# A nanobody against a Bacteroidales metallo-beta-lactamase domain-containing protein

Target sequence: MNEKAIIRLVRNATLKINYAGHTILVDPVFADKGTLQSALGVYKTPRVHLVMPISEITEGVDMVLLTHNHIDHYEPSVKQYLPKDIPFYTQPQDKDTLVQDGFTSVEVIEGNKEMGNLIIYRTTGHHGFGLIGQMMGPVSGYVLMAEGLPTVYIMGDCKWEPYILEIVEKYRPDYIVVNSGGAVFPEFSKIGGCIIPDEEEVMAMLDALPTHIKLIAVHMDAIDHCQTTREILRNEARHHGADMSRLIIPEDGESIIL

Starting nanobody: QVQLVESGGGLVQAGGSLRLSCAASGFQFDVFSMNWFRRAPGKEREFVAAIDTEDDETFYTDSVQGRFTISRDHAKNTVSLQMNSLRPEDTAVYYCAATDIESLIIQAYWGQGTRVTVSA

A model of the two together, with the target as the first chain:
């Protein structure tokens, strides 16, 4: 059993997490630089290469958590690299797609899932507000709990809103993984704005959350509709006067020991 | 091959009505959200209306709310925009667009547009 929790950013929103004796892959995208449909049609997507071979990403992985089935969180090549019988946890709306892709152990977490000393809760939220939020469809997050380990809340592509504080009060996370890329589709921006937190929303989160909670900001510098870069987020945090010890901004491939 | 062909544009007096139509082919029409956008002279293209895949729920920009109605005919693979109480500021080229959020195909499929002119 691994006695420490480790979160590794693979690229964008893809995480490899060692937690409570499990190796968990979150939102797998293995596509080469420039091989996915560009959301804006301007830059090749993903904009960056994987910094490690796919065999290293998949090594030891014993389960997958999927927040939602958008192509920057799950794409067709994944089924070529993961065992068909890998435990694959998802939201209700995405199960059929995974089954059609050949996965045989697909389960929706309703409430919670216990696996030894690991407990996983699935949370909900909004992938944008107004019309664009409706068009983006349902999105889930996950809370990881285990005795003796920090509690981790993976928000997924959820917007910051008062409902998130209810989740925080309920599960009392020590770390929140926030998808901070400030994604926007310009022709829809007037009817819903960003579809994931931008740098201003991350500052609002830091201001509203208990001071012991640390944010791990991901989903930046990889997908062309994400307008918040790591540099923008760091600059905003400094300008805001944020406690920089509460805001962790990993590079691709970086491991964070919790 | 994806095709979106708009029709029904023309010249109309303020207060009048027009119905635009968009014929779609080359994709699974029923699983796409369908949209209307417009570009007024000298302006950026802007969102007008959408009809979503889930229960054909409709959405409108504020300036057309209550005056425009989007609908679709799943049997004919068409989407329509009924435009009532037209104003000179509705003058624009109107474009049909198709969106598949799961694949991040946002406005990747556009029609050629149909021109609407509303005279004072």
């Amino acid at each position: 059993m691994n006695e420490k929790a480790i979160i590794r950013l693979v690229r964008n929103a893809t995480l490899k997490i060692n937690y409570a004796g499990h190796t968990i892959l979150v939102d797998p995208v293995f596509a080469d630089k420039g091989t996915l449909q560009s959301a804006l049609g301007v830059y090749k997507t993903p904009r960056v290469h994987l910094v490690m071979p796919i065999s290293e990403i998949t090594e030891g992985v014993d389960m997958v958590l999927l927040t939602h089935n958008h192509i920057d969180h799950y794409e067709p090549s994944v089924k070529q690299y993961l065992p068909k019988d890998i435990p694959f946890y998802t939201q209700p709306q995405d199960k059929d797609t995974l089954v059609q892709d050949g996965f045989t152990s697909v389960e929706v977490i309703e409430g919670n899932k216990e696996m030894g000393n690991l407990i996983i809760y699935r949370t909900t939220g909004h992938h944008g507000f107004g019309l664009i939020g409706q068009m983006m469809g349902p999105v889930s997050g996950y809370v990881l709990m285990a005795e003796g380990l920090p509690t981790v809340y993976i928000m997924g592509d959820c917007k910051w809103e008062p409902y998130i504080l209810e989740i925080v009060e309920k599960y009392r996370p020590d770390y929140i993984v926030v998808n901070s890329g400030g994604a926007v589709f310009p022709e829809f921006s007037k009817i819903g704005g960003c579809i994931i937190p931008d740098e201003e929303e991350v500052m609002a989160m830091l201001d509203a959350l208990p001071t012991h909670i640390k944010l791990i900001a991901v989903h930046m510098d990889a997908i062309d509709h994400c307008q918040t870069t790591r540099e923008i987020l760091r600059n905003e945090a400094r300008h805001h006067g944020a406690d920089m010890s509460r805001l962790i901004i990993p590079e691709d491939g970086e491991s964070i020991i919790l | 091959q994806v095709q979106l062909v708009e029709s029904g544009g023309g010249l109309v007096q303020a207060g009048g009505s027009l119905r635009l139509s968009c014929a779609a082919s080359g994709f699974q029409f029923d699983v796409f959200s369908m949209n209307w956008f417009r570009r007024a002279p000298g302006k950026e293209r802007e969102f007008v209306a959408a009809i979503d895949t889930e229960d054909d729920e409709t959405f409108y920009t504020d300036s057309v709310q209550g005056r425009f109605t989007i609908s679709r005919d799943h049997a004919k693979n068409t989407v329509s925009l009924q435009m009532n109480s037209l104003r000179p500021e509705d003058t624009a080229v109107y474009y049909c667009a198709a969106t598949d959020i799961e694949s991040l195909i946002i406005q990747a499929y556009w029609g050629q547009g149909t021109r609407v002119t509303v005279s004072a």

The site on the target combined a largely hydrophobic helix from Leu131 to Met136, a loop carrying Phe185, Glu187 and Phe188, and loops around Gln37 and Ile71. The nanobody met it with framework residues and its CDR2 and CDR3 loops. Numbering is sequential along each chain and follows no antibody scheme.

All structures and outcomes described here were predicted by computer, and none was tested by experiment. Each trial made one mutation in the reference, meaning the best design so far, and only a variant that ranked better replaced it.

## CDR2 and CDR1 near the target helix

Trial 1 changed binder Glu57 to Ala in CDR2, where the glutamate had only grazed target Gln134. The mutation was predicted to be harmless, but was not kept. Alanine made no lasting contact, suggesting that the original one had contributed little.

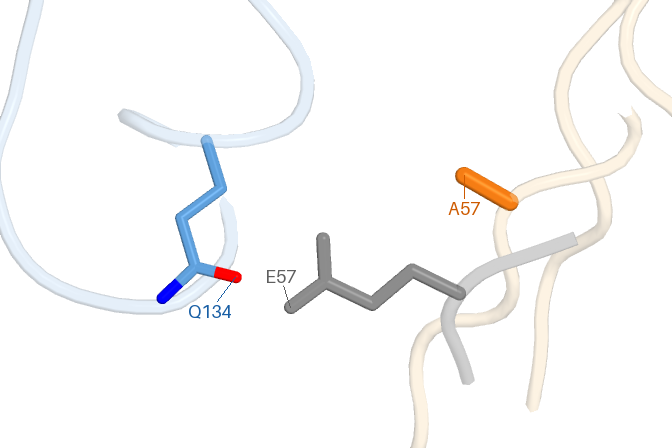
Glu57 to Ala beside target Gln134, with the old side chain in gray, the new one in orange and target residues in blue. These views use one predicted model apiece and draw its polar contacts as dashes; the text counts only contacts that most of the models share.

Trial 2 changed binder Phe59 to Gln, replacing a CDR2 ring that lay against target Leu131 and Gln134. The variant was a poorer predicted binder. It could not be placed reliably on the target, perhaps because a polar amide covers leucine less well than an aromatic ring does.

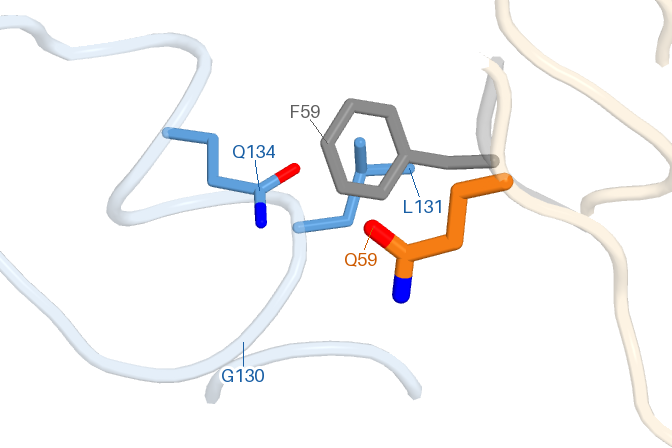
Phe59 to Gln, with target Gly130, Leu131 and Gln134.

Trial 3 changed binder Ser33 to Val, at a CDR1 position with no consistent target contact. This ranked worse. The modelled pose became uncertain, and the contacts did not explain why.

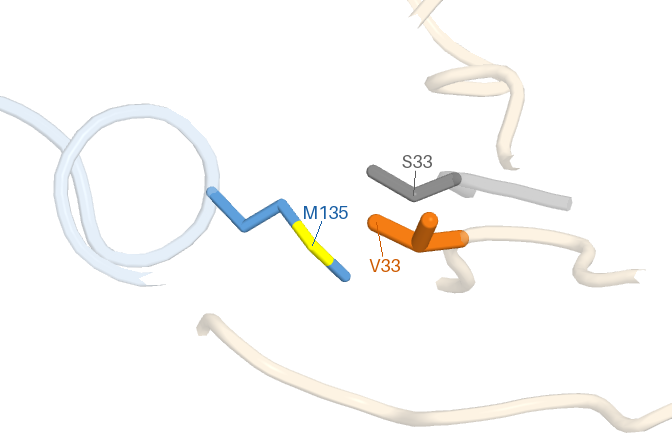
Ser33 to Val, with target Met135.

## CDR3 between the Ile71 and Phe188 loops of the target

Trial 4 changed binder Ser103 to Arg, where serine had just brushed target Ile71. The mutation was predicted to boost binding and entered the reference. Arginine rested against Ile71, probably because its long aliphatic stem offered surface that serine lacked. Binder Ile106 also traded contact with target Phe188 for Tyr43.

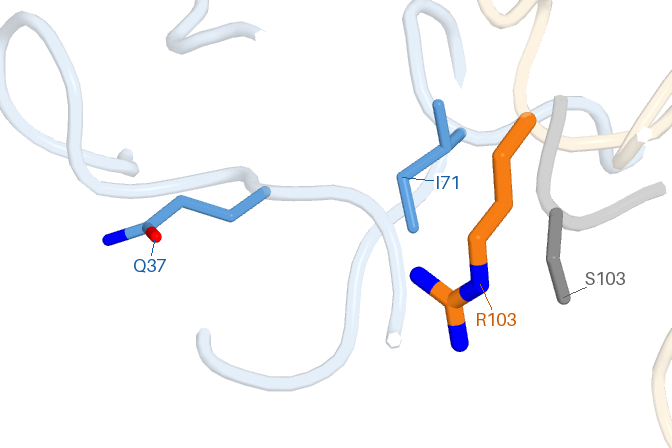
Ser103 to Arg, with target Gln37 and Ile71.

Trial 5 changed binder Ala108 to Leu; the alanine had made no stable contact. The variant ranked better and became the reference. Leucine reached target Glu187 and Phe188, plausibly filling empty space, and the pose shifted. Binder Ala50 met target Leu131, binder Phe59 met Gly130, and binder Arg103 hydrogen-bonded to the backbone of Asn69. Meanwhile, binder Phe32, Phe59 and Ile106 parted from target Leu40, Met135 and Tyr43, respectively.

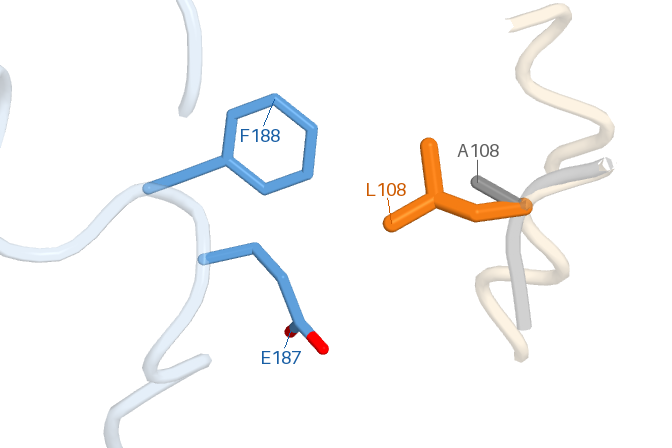
Ala108 to Leu beside target Glu187 and Phe188, with the old binder laid onto the new pose.

Trial 6 changed binder Leu108 to Val, shortening the side chain that touched target Glu187 and Phe188. It was predicted to bind worse. Valine held neither contact, and binder Phe47 left Phe188, although binder Ile106 gained that ring and binder Arg45 formed a salt bridge with Glu187. Like alanine, valine seemed too short for the gap.

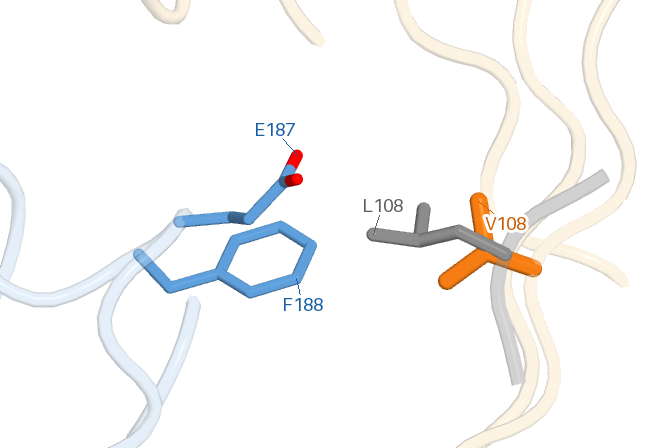
Leu108 to Val, with target Glu187 and Phe188.

Trial 7 changed binder Arg103 to Leu. Arginine had leaned on target Asn69, hydrogen-bonded to the backbones of Asn69 and Tyr74, and shared a main-chain hydrogen bond with Ile71. The mutation was predicted to be harmful. Leucine only skimmed Asn69 and Ile71, suggesting that hydrophobic bulk could not replace a long side chain donating hydrogen bonds.

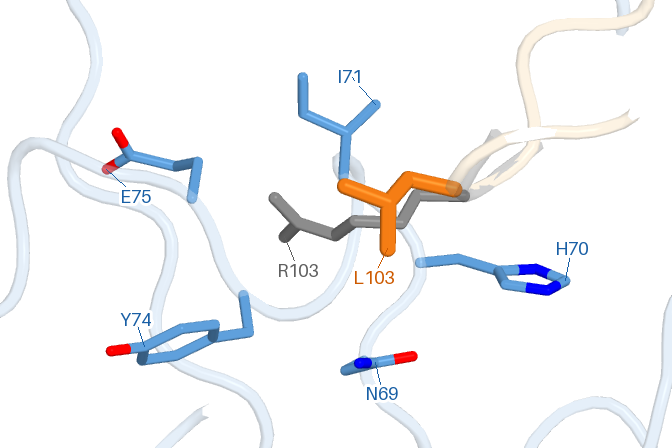
Arg103 to Leu, with target Asn69, His70, Ile71, Tyr74 and Glu75.

## The base and middle of CDR3

Trial 8 changed binder Thr99 to Tyr, where threonine had lightly touched target Met135 and Phe188. The variant ranked far worse. Yet tyrosine packed against both, and binder Leu104 gained contact with target Met136. The ring may have crowded the base of the loop, since added contact need not mean a better fit.

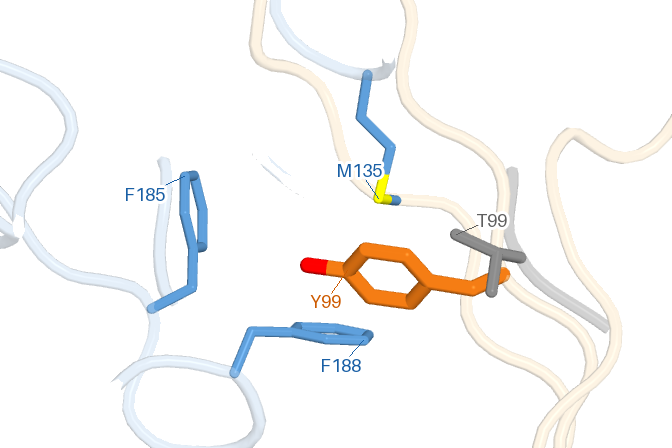
Thr99 to Tyr, with target Met135, Phe185 and Phe188.

Trial 9 changed binder Ile105 to Thr, at a position resting on target Gln37. This was predicted to diminish binding. Threonine kept that contact, so the contacts alone gave no explanation, though its smaller nonpolar surface may have mattered.

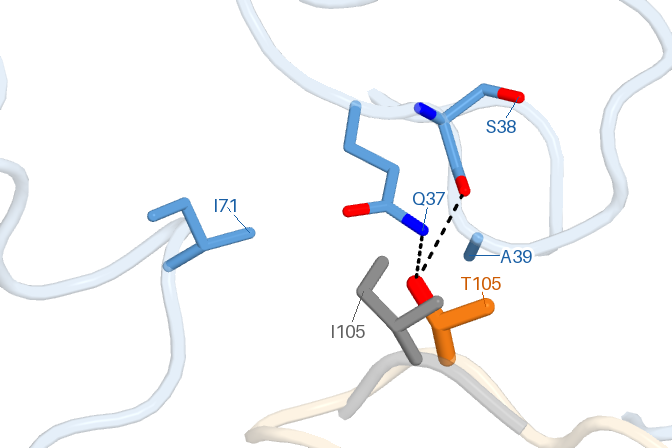
Ile105 to Thr, with target Gln37, Ser38, Ala39 and Ile71.

Trial 10 changed binder Arg103 to His, again replacing the residue hydrogen-bonded to target Asn69, Ile71 and Tyr74. The result was a poorer predicted binder. Histidine made only a glancing contact with Ile71. Although it can donate hydrogen bonds, it probably lacked the reach of arginine.

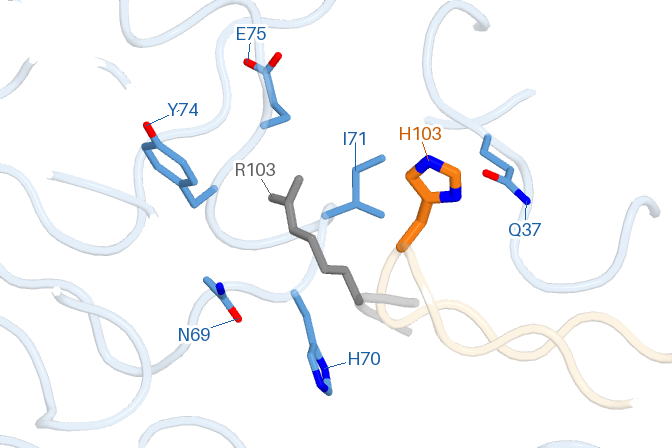
Arg103 to His, with target Gln37, Asn69, His70, Ile71, Tyr74 and Glu75.

Trial 11 changed binder Ile106 to Leu, where isoleucine had nestled against target Met135, Met136 and Phe185. The variant ranked about level with the reference, which kept isoleucine. Leucine retained only Phe185, so this hydrophobic patch apparently tolerated either shape.

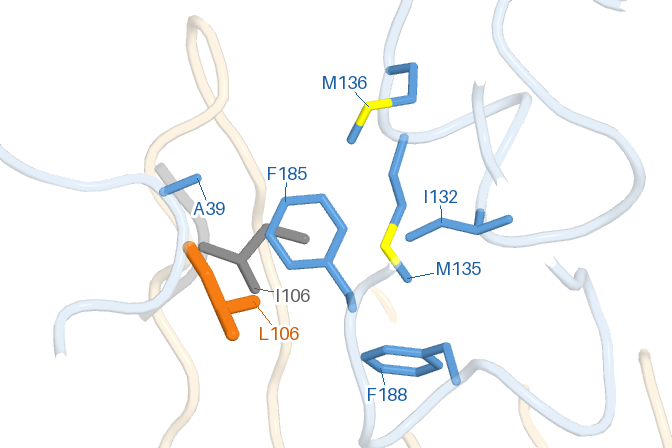
Ile106 to Leu, with target Met135, Met136, Phe185 and Phe188 among the residues drawn.

## CDR3 beside target His70 and His225

Trial 12 changed binder Leu104 to Ile. Leucine had sat among target Ala39, His70, Asp72, Phe185 and His225. The variant was predicted to bind worse. Isoleucine gained Met136 but lost Ala39 and Asp72, perhaps because branching at the beta carbon, next to the backbone, fitted this spot poorly.

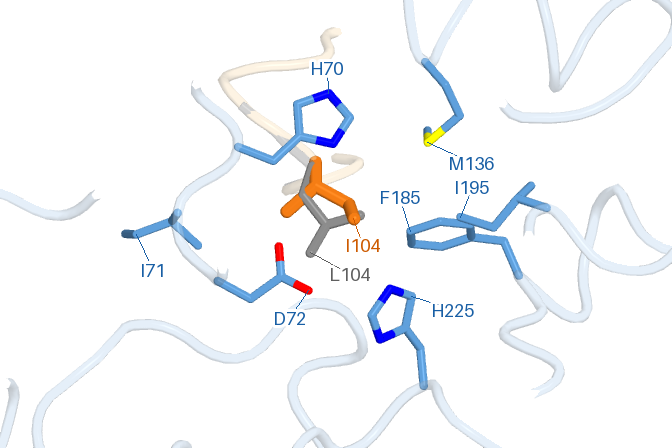
Leu104 to Ile, with target residues including His70, Asp72, Met136, Phe185 and His225.

Trial 13 changed binder Leu104 to Thr, starting from the same leucine contacts. It ranked worse. Threonine held only target His70, and binder Phe59 lost target Gln134. Being beta-branched, smaller and more polar, threonine may have constrained the loop while offering little packing in return.

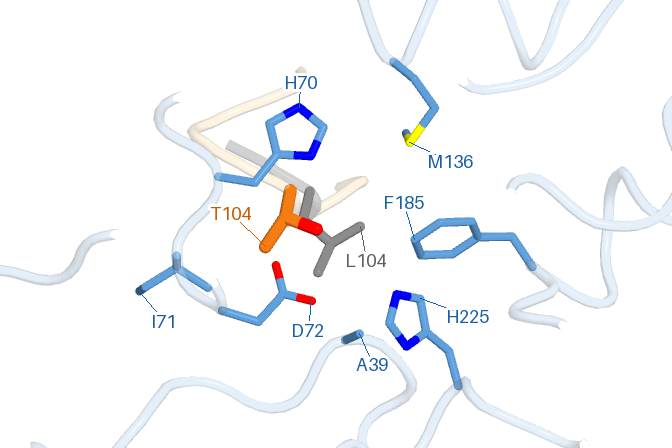
Leu104 to Thr, with target residues including Ala39, His70, Asp72, Phe185 and His225.

Trial 14 changed binder Leu104 to Gly, removing the side chain from that same cluster. The variant was a better predicted binder and became the reference. Glycine merely grazed target His70, Met136 and Phe185, and binder Phe59 lost Gln134. However, binder Arg103 gained packing with target Ile71, and binder Ile105 with Ala39 and Ile71. Glycine's backbone freedom may have let these neighbours settle, whereas the beta-branched residues would have restricted the loop.

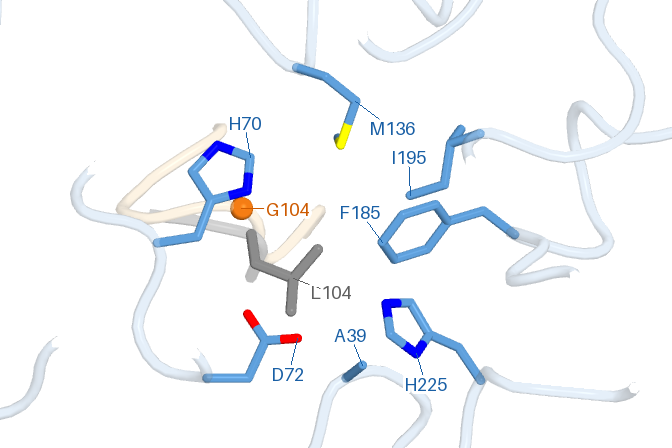
Leu104 to Gly, with target residues including Ala39, His70, Met136, Phe185 and His225.

## CDR3 facing target Met135

Trial 15 changed binder Thr99 to Ser; by then, threonine lay against target Met135. The mutation was predicted to be neutral and was not carried forward. Serine only brushed Met135 and Phe188, implying that threonine's methyl group had added little.

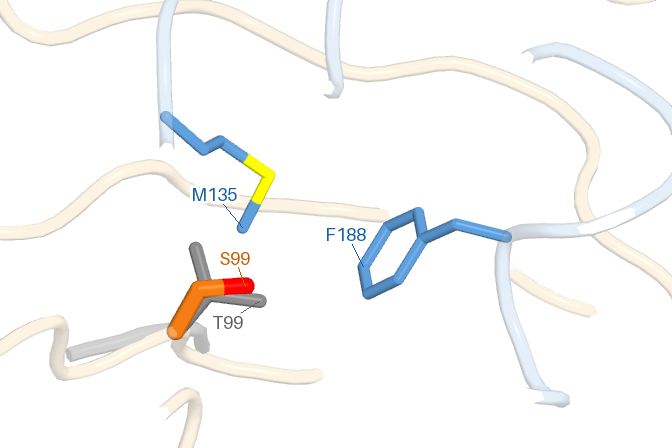
Thr99 to Ser, with target Met135 and Phe188.

Trial 16 changed binder Ile101 to Asp, at another position touching target Met135. The variant ranked about the same, and the reference stood. Aspartate kept the contact and binder Ile106 also reached Met135, while binder Arg103 lost its packing with target Asn69 and Ile71. These gains and losses may have cancelled.

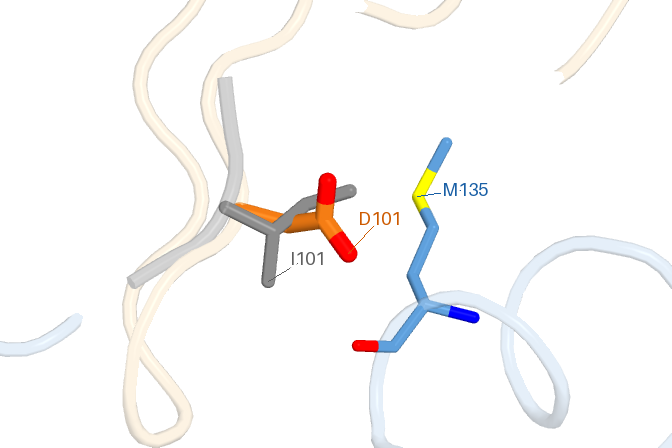
Ile101 to Asp, with target Met135.

Trial 17 changed binder Thr99 to Ala, trimming the side chain that rested on target Met135. The mutation was predicted to be helpful and was kept. Alanine itself scarcely reached Met135, but binder Phe32 settled against target Gln134 and Met135, and binder Ile106 against Met135. Binder Phe59 lost target Gly130. Given the results with tyrosine and serine, a small side chain without a hydroxyl probably best allowed its neighbours to close on the helix.

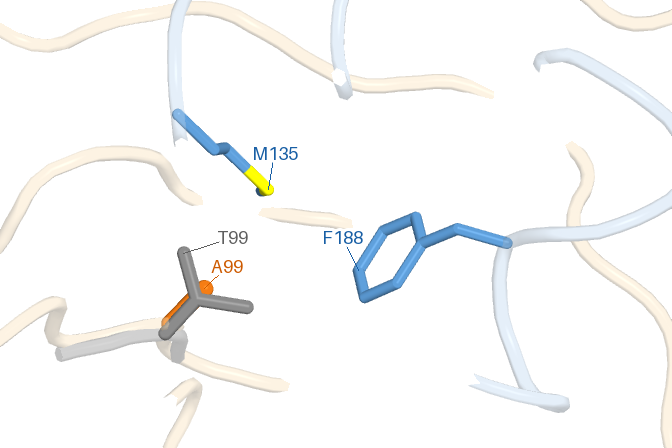
Thr99 to Ala, with target Met135 and Phe188.

## The whole interface

The best design combined Thr99 to Ala, Ser103 to Arg, Leu104 to Gly and Ala108 to Leu. It ranked far better than the starting nanobody, and its interface was predicted with confidence.

Its sequence: QVQLVESGGGLVQAGGSLRLSCAASGFQFDVFSMNWFRRAPGKEREFVAAIDTEDDETFYTDSVQGRFTISRDHAKNTVSLQMNSLRPEDTAVYYCAAADIERGIIQLYWGQGTRVTVSA

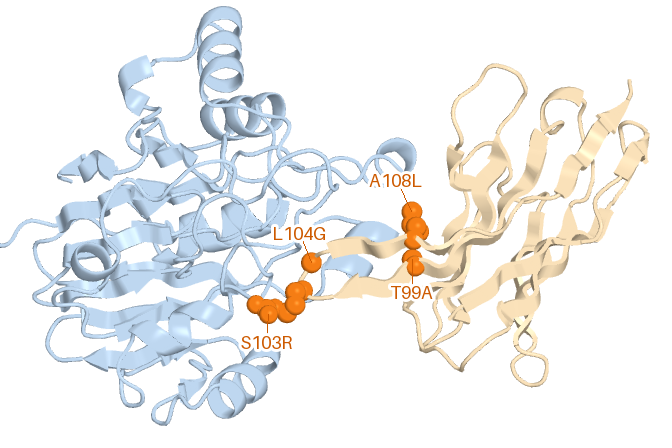
The final complex, with the target in pale blue, the binder in pale orange and side chains that differ from the start as orange spheres.

The predictions favored broad hydrophobic cover of the target's helix and its loop from Phe185 to Phe188. Binder Phe32, Phe47 and Phe59 lay on the helix, Phe37, Phe47 and Trp110 met the loop, and Ile106 bridged the two. Binder position 108 did best with the reach of leucine, and position 105 preferred isoleucine to threonine beside target Gln37. The favored polar anchor was binder Arg103, long enough to hydrogen-bond to the target backbone at Asn69 and Tyr74.

Between these contacts, the predictions favored small binder residues, alanine at 99 and glycine at 104, while positions 57, 101 and 106 tolerated the substitutions tried. They argued against a bulky ring at 99, beta-branching at 104, shorter side chains at 103 or 108, glutamine at 59 and valine at 33.